# Reading an Interface: What Does This DOT1 Domain Want from a Binder?

The target is a DOT1 domain-containing protein from Oomycota, and the binder is a minibinder of 79 residues. Proteins of the DOT1 family are best known for methylating histone H3.

Target sequence: MEAVHAMLDVAELQPGETLVDVGSGDGRVVIEAAVQCPGLRKAIGVELDAALVGLSRRRVIERARQQEDEVSPRPEQALEQEETRTPLEQSVEIIHADFMAVDMRDADVVVLFFLPHEEIAHTLQQKLRPGTRVVTYVFQIAQWEPEQVVSTVPFMTERGSSSIYLYRVPHV

Starting design: HDDETLEEFEERIRRLVRELIRAQGYSEEQEEETIEKGDDVIDFVLEGEYEDEDDYRYAMHILRLMAYLAERYLRRRRQ

The structures here, and every statement about how well a candidate binds, are computed predictions; nothing was measured.

How does the starting design sit? Helix 3 does most of the work. Its L65, M66 and L69 rest on the target's F114, while I62 covers F113. Nearby, H61 bonds to the backbone of the target's G23 and G25, and Y58 lies over R28. Charges pair up along the same helix: D54 and D55 with the target's R59 and R28, R72 with D98, and R76 and R77 with E119 and E118. Helix 1 adds L20, I21 and Q24 near the target's L115 and H117, and helix 2 adds V41 and F44 near V138, F139 and P154.

Each candidate below changes the running best. Try to guess each answer before reading on.

## Y to R at position 58, L to Y at position 65

Do these two changes together leave the target bound more firmly than the running best does? No, the prediction is much less firm binding, so the running best stays. Y58 packs on the target's R28; R58 instead pairs with D26 but sits close to R28, positive beside positive. Y65 still touches F114 and adds G23. The binder's D54 also loses its contacts with R28 and R59. Charge repulsion at 58 probably contributes, though the pair can't be separated.

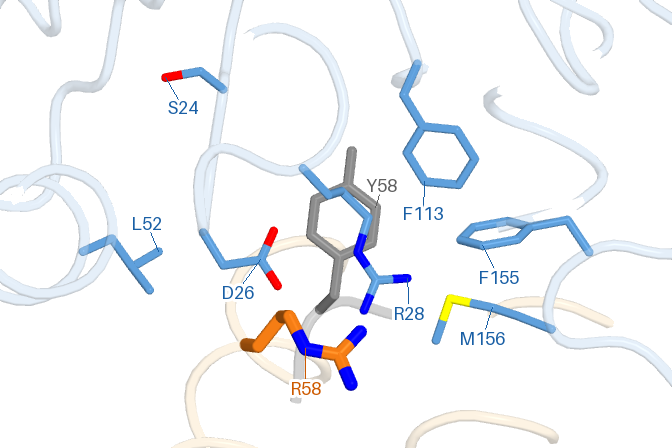
Y to R at position 58, old side chain gray and new one orange, with target residues including D26, R28 and F113 in blue. These views use one predicted model apiece and draw its polar contacts as dashes; some don't hold up in repeat predictions, and the text doesn't count them.

## L to R at position 20, R to K at position 77

True or false: this pair makes the binder a weaker binder of the target? True, and by a large margin in the prediction; the running best is kept. L20 is a greasy contact for the target's L115 and H117. R20 still reaches both and gains a salt bridge with E118, while K77 all but loses the one R77 had with that same residue. Perhaps a charged group is a poor replacement for an oily one beside L115, but the two changes share the blame.

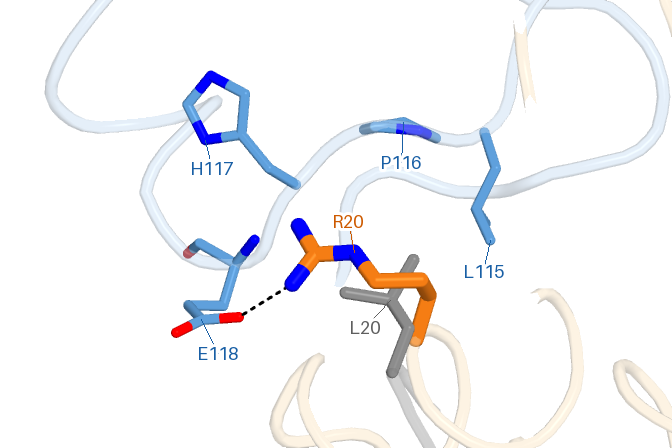
L to R at position 20, beside the target's L115, P116, H117 and E118.

## I to M at position 62

How does this change affect the thermodynamic favourability of binding? It is predicted to go down, so the running best is unchanged. Both side chains pack on the target's F113. What disappears is around them: H61's bond to the backbone of G25, and M66's contact with F114. The longer, more flexible M may fit less neatly here than the compact, branched I.

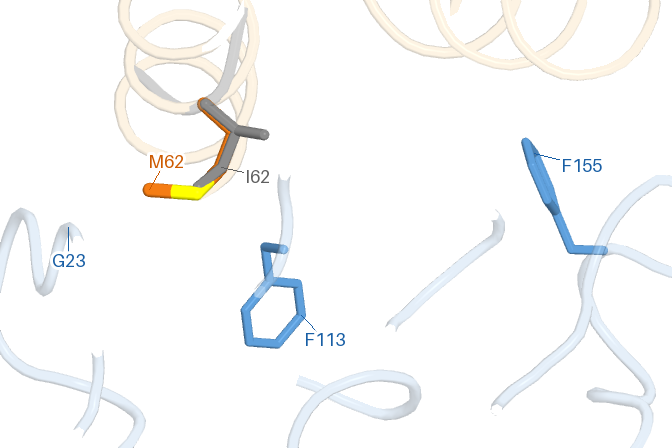
I to M at position 62, with the target's G23, F113 and F155.

## D to N at position 54, Y to E at position 73

What does this pair do to binding? It leaves the predicted binding about where it was, and the running best carries on. N54 keeps the backbone hydrogen bond to the target's R28 but, having no charge, loses the salt bridge with R59. Y73 touches H117, E118 and E119; E73 keeps only H117. The contacts don't explain why so much can go at so little cost, and one change may be masking the other.

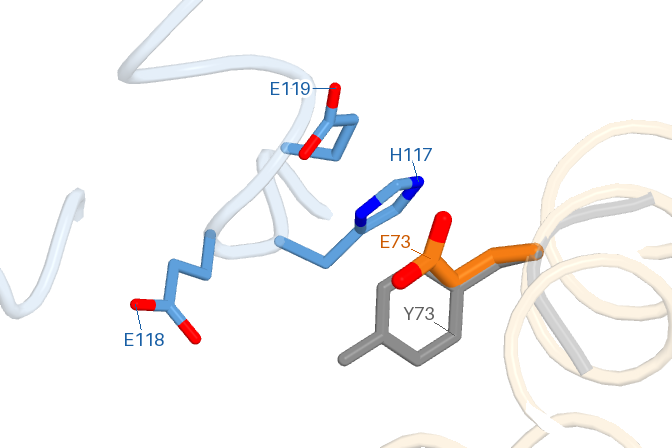
Y to E at position 73, near the target's H117, E118 and E119.

## L to V at position 20, D to E at position 54

Is the target held more firmly with these two changes? No, just about as firmly, according to the prediction, and the running best stays. V20 still packs on the target's L115 and H117, and E54 keeps both the backbone bond to R28 and the salt bridge with R59. Each change preserves the character of the side chain, greasy for greasy and acid for acid, which probably explains the small effect.

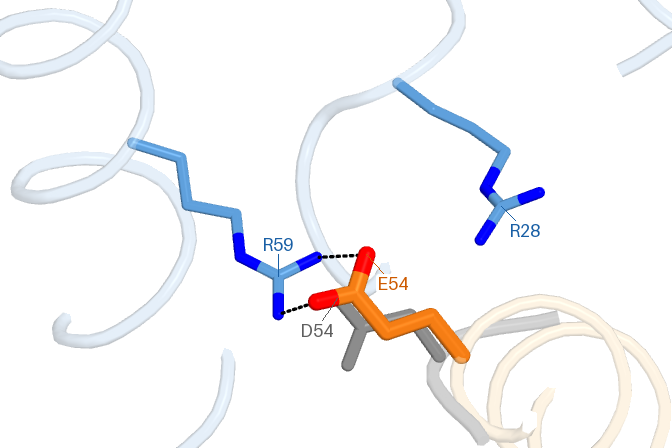
D to E at position 54, with the target's R28 and R59.

## G to K at position 38, D to S at position 55

True or false: this pair weakens the binder? True; the predicted loss is large, and the running best is retained. G38 sits at the edge of the contact with F139, and D55 forms a salt bridge with the target's R28. The model offers no reliable placement for the changed binder, so its new contacts can't be read. S has no charge to offer R28, which may be part of the story, but K38 could matter just as much.

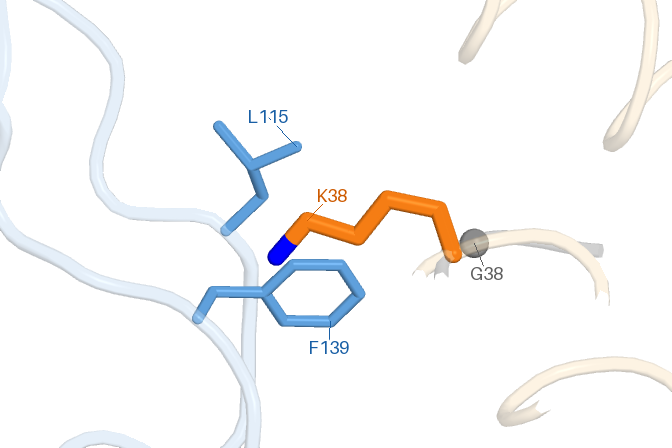
G to K at position 38, the variant laid onto the earlier design's pose, with the target's L115 and F139.

## Q to I at position 24

How does the favourability of binding respond to this single change? It is predicted to fall a long way, and the running best is not replaced. Q24 does two jobs: it packs on the target's H117, and its side chain bonds to the backbone of E118. I24 keeps the first and cannot do the second. The likely lesson is that this spot needs a polar side chain, not just a filled space.

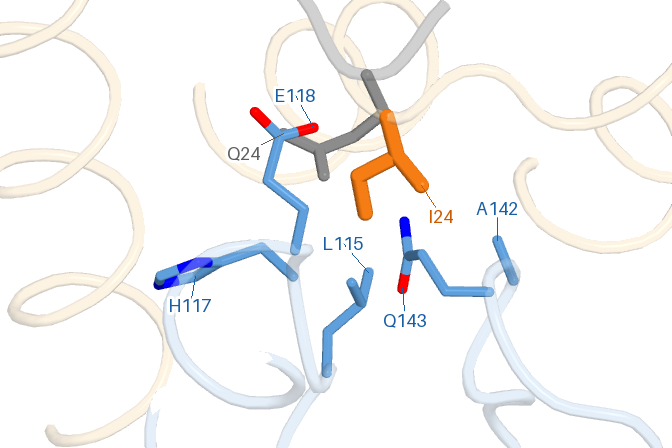
Q to I at position 24, among target residues including H117, E118 and Q143.

## Y to Q at position 58

What does this change do to binding? It impairs it, the prediction says, and the running best holds. Q58 still packs on the target's R28 and even gains a bond to the backbone of D26. Meanwhile the neighbouring H61 loses its bonds to the backbone of G23 and G25. Q also lacks the broad aromatic ring that Y lays against R28, and that loss probably counts too.

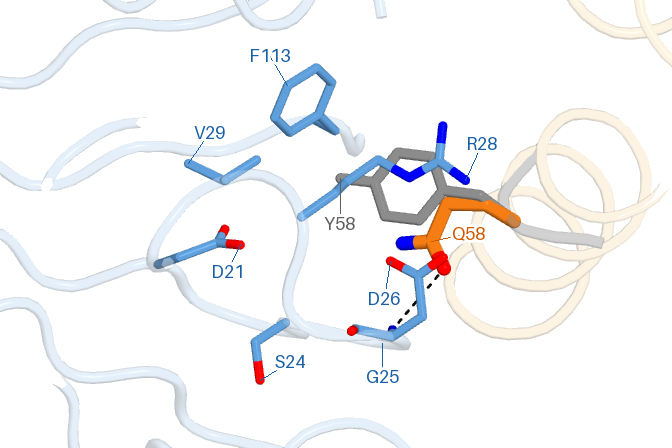
Y to Q at position 58, with target residues including D26, R28 and F113.

## V to L at position 41, F to Y at position 44

Do these two changes in helix 2 give a firmer hold on the target? Yes, firmer by prediction, and this candidate becomes the running best. L41 packs on the target's V138 and F139, just as V41 does, and Y44 stays on P154 as F44 does. Elsewhere T34 picks up F139 and Y26 bonds to the backbone of Q140, while K37 lets go of V138. The larger L may fill the greasy patch better, but the pair was tried only together, so neither change can claim the gain.

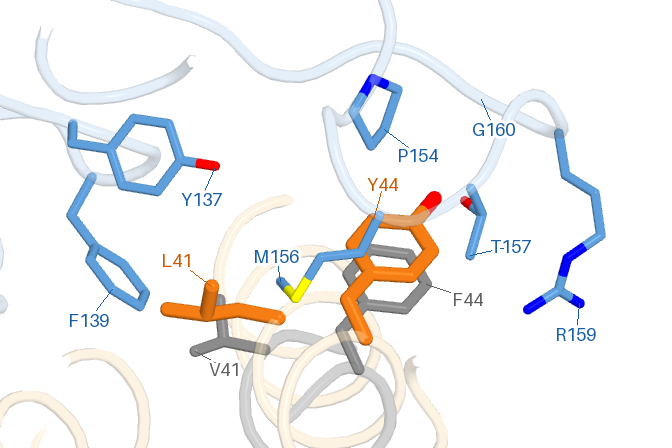
V to L at position 41 and F to Y at position 44, with target residues including F139, P154 and M156.

## Y to E at position 58, H to W at position 61

True or false: this pair makes a weaker binder than the new running best? True, much weaker in the prediction, and the running best stays. Y58 now packs on the target's M1 as well as R28; E58 sits against D26 instead, negative near negative. W61 bonds to E47 and packs on E47, D49 and L52, but H61's bonds to the backbone of G23 and G25 are gone. Repulsion at 58 and lost bonds at 61 could both contribute.

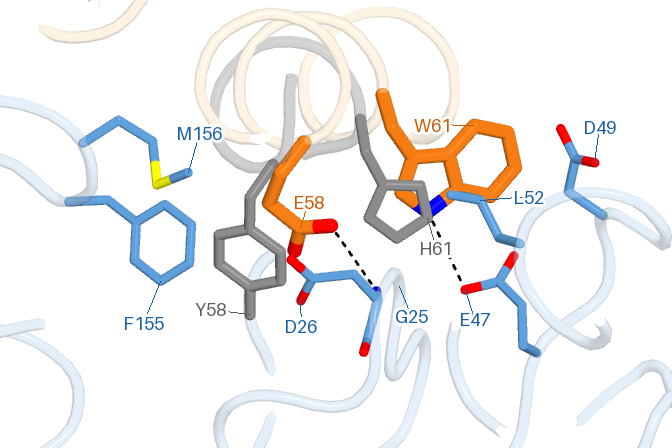
Y to E at position 58 and H to W at position 61, with target residues including D26, E47 and L52.

## L to A at position 20, K to L at position 37

How is the favourability of binding affected here? It is expected to drop, and the running best is kept. A20 is too short to keep more than a trace of L20's contact with the target's L115, and it loses H117. L37 cannot make the hydrogen bond that K37 has with Y165, and it scarcely reaches V138. Lost bulk and lost polarity are both plausible causes, and nothing here separates them.

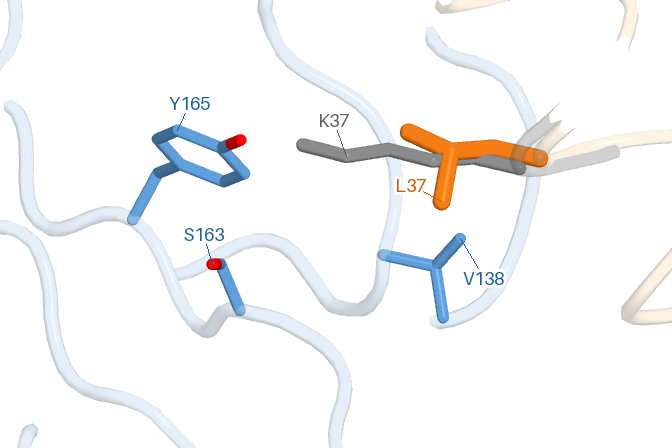
K to L at position 37, near the target's V138, S163 and Y165.

## Y to R at position 44

What does this change do to binding? Very little: the predicted binding is about the same, and the running best remains. Y44 packs on the target's P154, and so does R44. Y26 loses its bond to the backbone of Q140, without visible cost. The long R side chain can probably cover P154 about as well as a ring does.

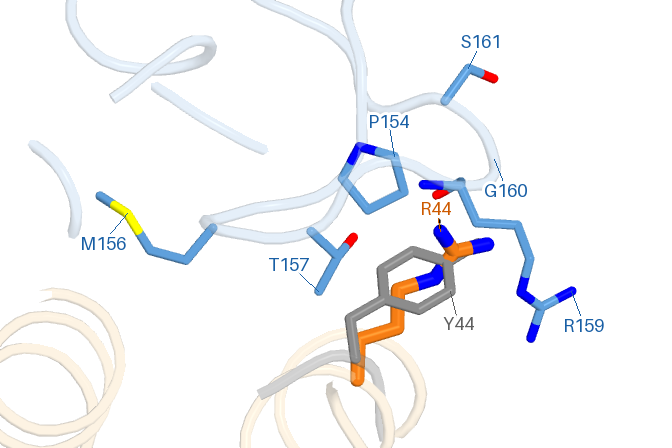
Y to R at position 44, with target residues including P154, M156 and R159.

## Y to F at position 26

Does removing one hydroxyl group leave the target bound more firmly? Yes, more firmly, the prediction says, and this candidate becomes the running best. Y26 packs on the target's A142 and bonds to the backbone of Q140. F26 gives up the bond and keeps the packing, and K37 gains a hydrogen bond to S163. The plainer ring may simply suit the greasy contact with A142 better, with the hydroxyl's bond worth little.

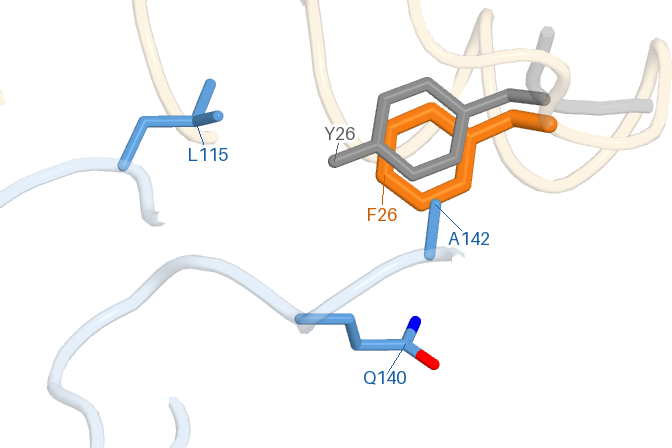
Y to F at position 26, with the target's L115, Q140 and A142.

## D to E at position 43, I to N at position 62

True or false: this pair weakens the binder? True, by prediction, and the running best is unchanged. Position 43 has no steady contact with the target before or after. I62 packs on the target's F113 and F155; N62 keeps only F113. A small polar side chain is a poor match for two aromatic rings, so position 62 is the likelier source of the loss, though not a proven one.

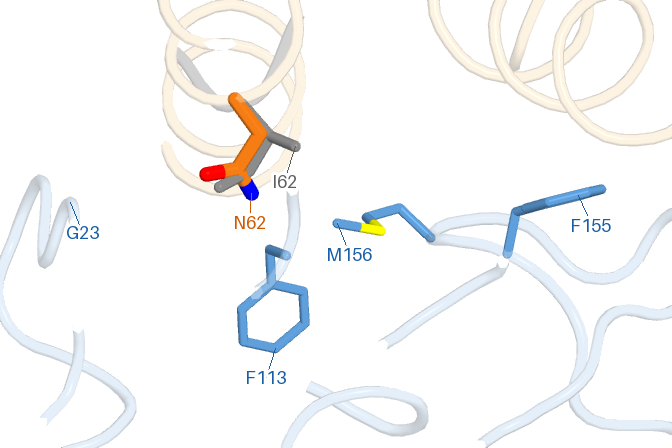
I to N at position 62, with the target's G23, F113, F155 and M156.

## Y to N at position 73

How does this change alter the favourability of binding? It is predicted to go down sharply, and the running best stays. Y73 packs on the target's H117, E118 and E119 and bonds to E118. N73 keeps H117 and bonds to E119 instead. Losing the large ring looks costly, yet E at this position, paired with N54 in the earlier background, made little difference. The contacts don't resolve that disagreement.

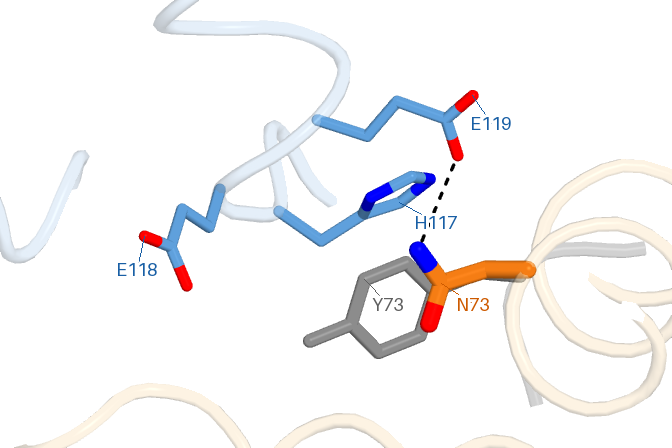
Y to N at position 73, near the target's H117, E118 and E119.

## L to F at position 65

What does this change do to binding? It leaves the predicted binding practically unchanged, so the running best carries on. L65 packs on the target's G23 and F114; F65 holds both and adds V22. One greasy side chain replaces another, and the extra contact seems to buy nothing noticeable.

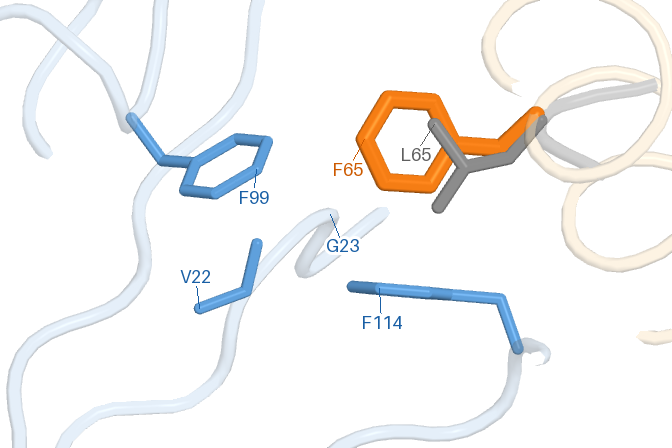
L to F at position 65, with the target's V22, G23, F99 and F114.

## I to Q at position 62

Is the target held more firmly with Q here? No, less firmly by prediction, and the running best is kept. Q62 bonds to the backbone of the target's G23 and still packs on F113, but it loses F155. H61, meanwhile, loses its bonds to the backbone of G23 and G25. A polar side chain probably suits this aromatic pocket poorly, and its new bond doesn't make up for that.

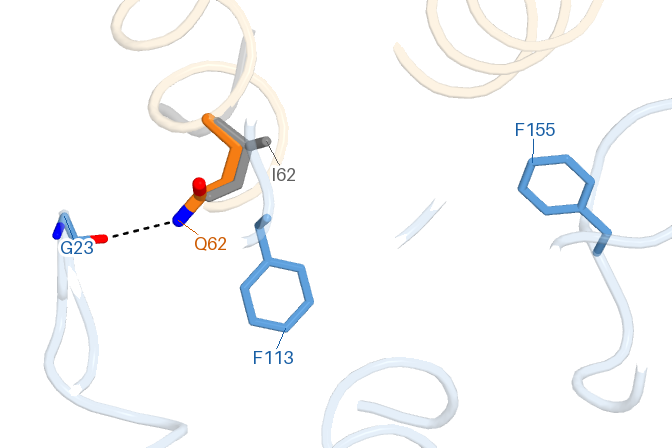
I to Q at position 62, with the target's G23, F113 and F155.

## The best design, and what this target wants

The overall best is the starting design with L41, Y44 and F26, and it is predicted to bind better than the start.

Final design: HDDETLEEFEERIRRLVRELIRAQGFSEEQEEETIEKGDDLIDYVLEGEYEDEDDYRYAMHILRLMAYLAERYLRRRRQ

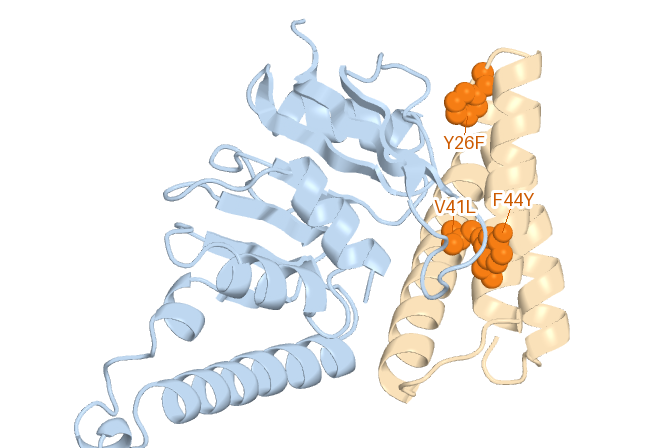
The whole final complex, target pale blue and binder pale orange, with the side chains that differ from the start as orange spheres.

The predictions favor a greasy core on helix 3. Position 62 wants I: M and Q each lower the predicted binding alone, and N does so alongside another change. Position 65 accepts L or F against the target's F114. Position 58 favors the aromatic Y over R28; Q is worse alone, and both R and E fare badly in pairs, each with a like charge nearby.

Polar contacts count where they are specific. Q24 should keep its side-chain bond to the backbone of E118. H61 is best left free to bond with the backbone of G23 and G25, since those bonds vanish in several weaker candidates. D55, facing R28, is worth keeping, though its only test was a paired one. Position 54 looks more forgiving.

On helix 1, position 20 seems to want a greasy side chain of some size: V passes, while A and R appear only in weaker pairs. F26 suits A142. On helix 2, L41 and Y44 come recommended as a pair, and position 44 also tolerates R. Y73 is the safer choice near H117, though the evidence there is mixed.

What to avoid? Polar groups facing F113 and F155, charges placed beside their own kind near R28 and D26, and any gain of one new bond that costs a neighbour its own.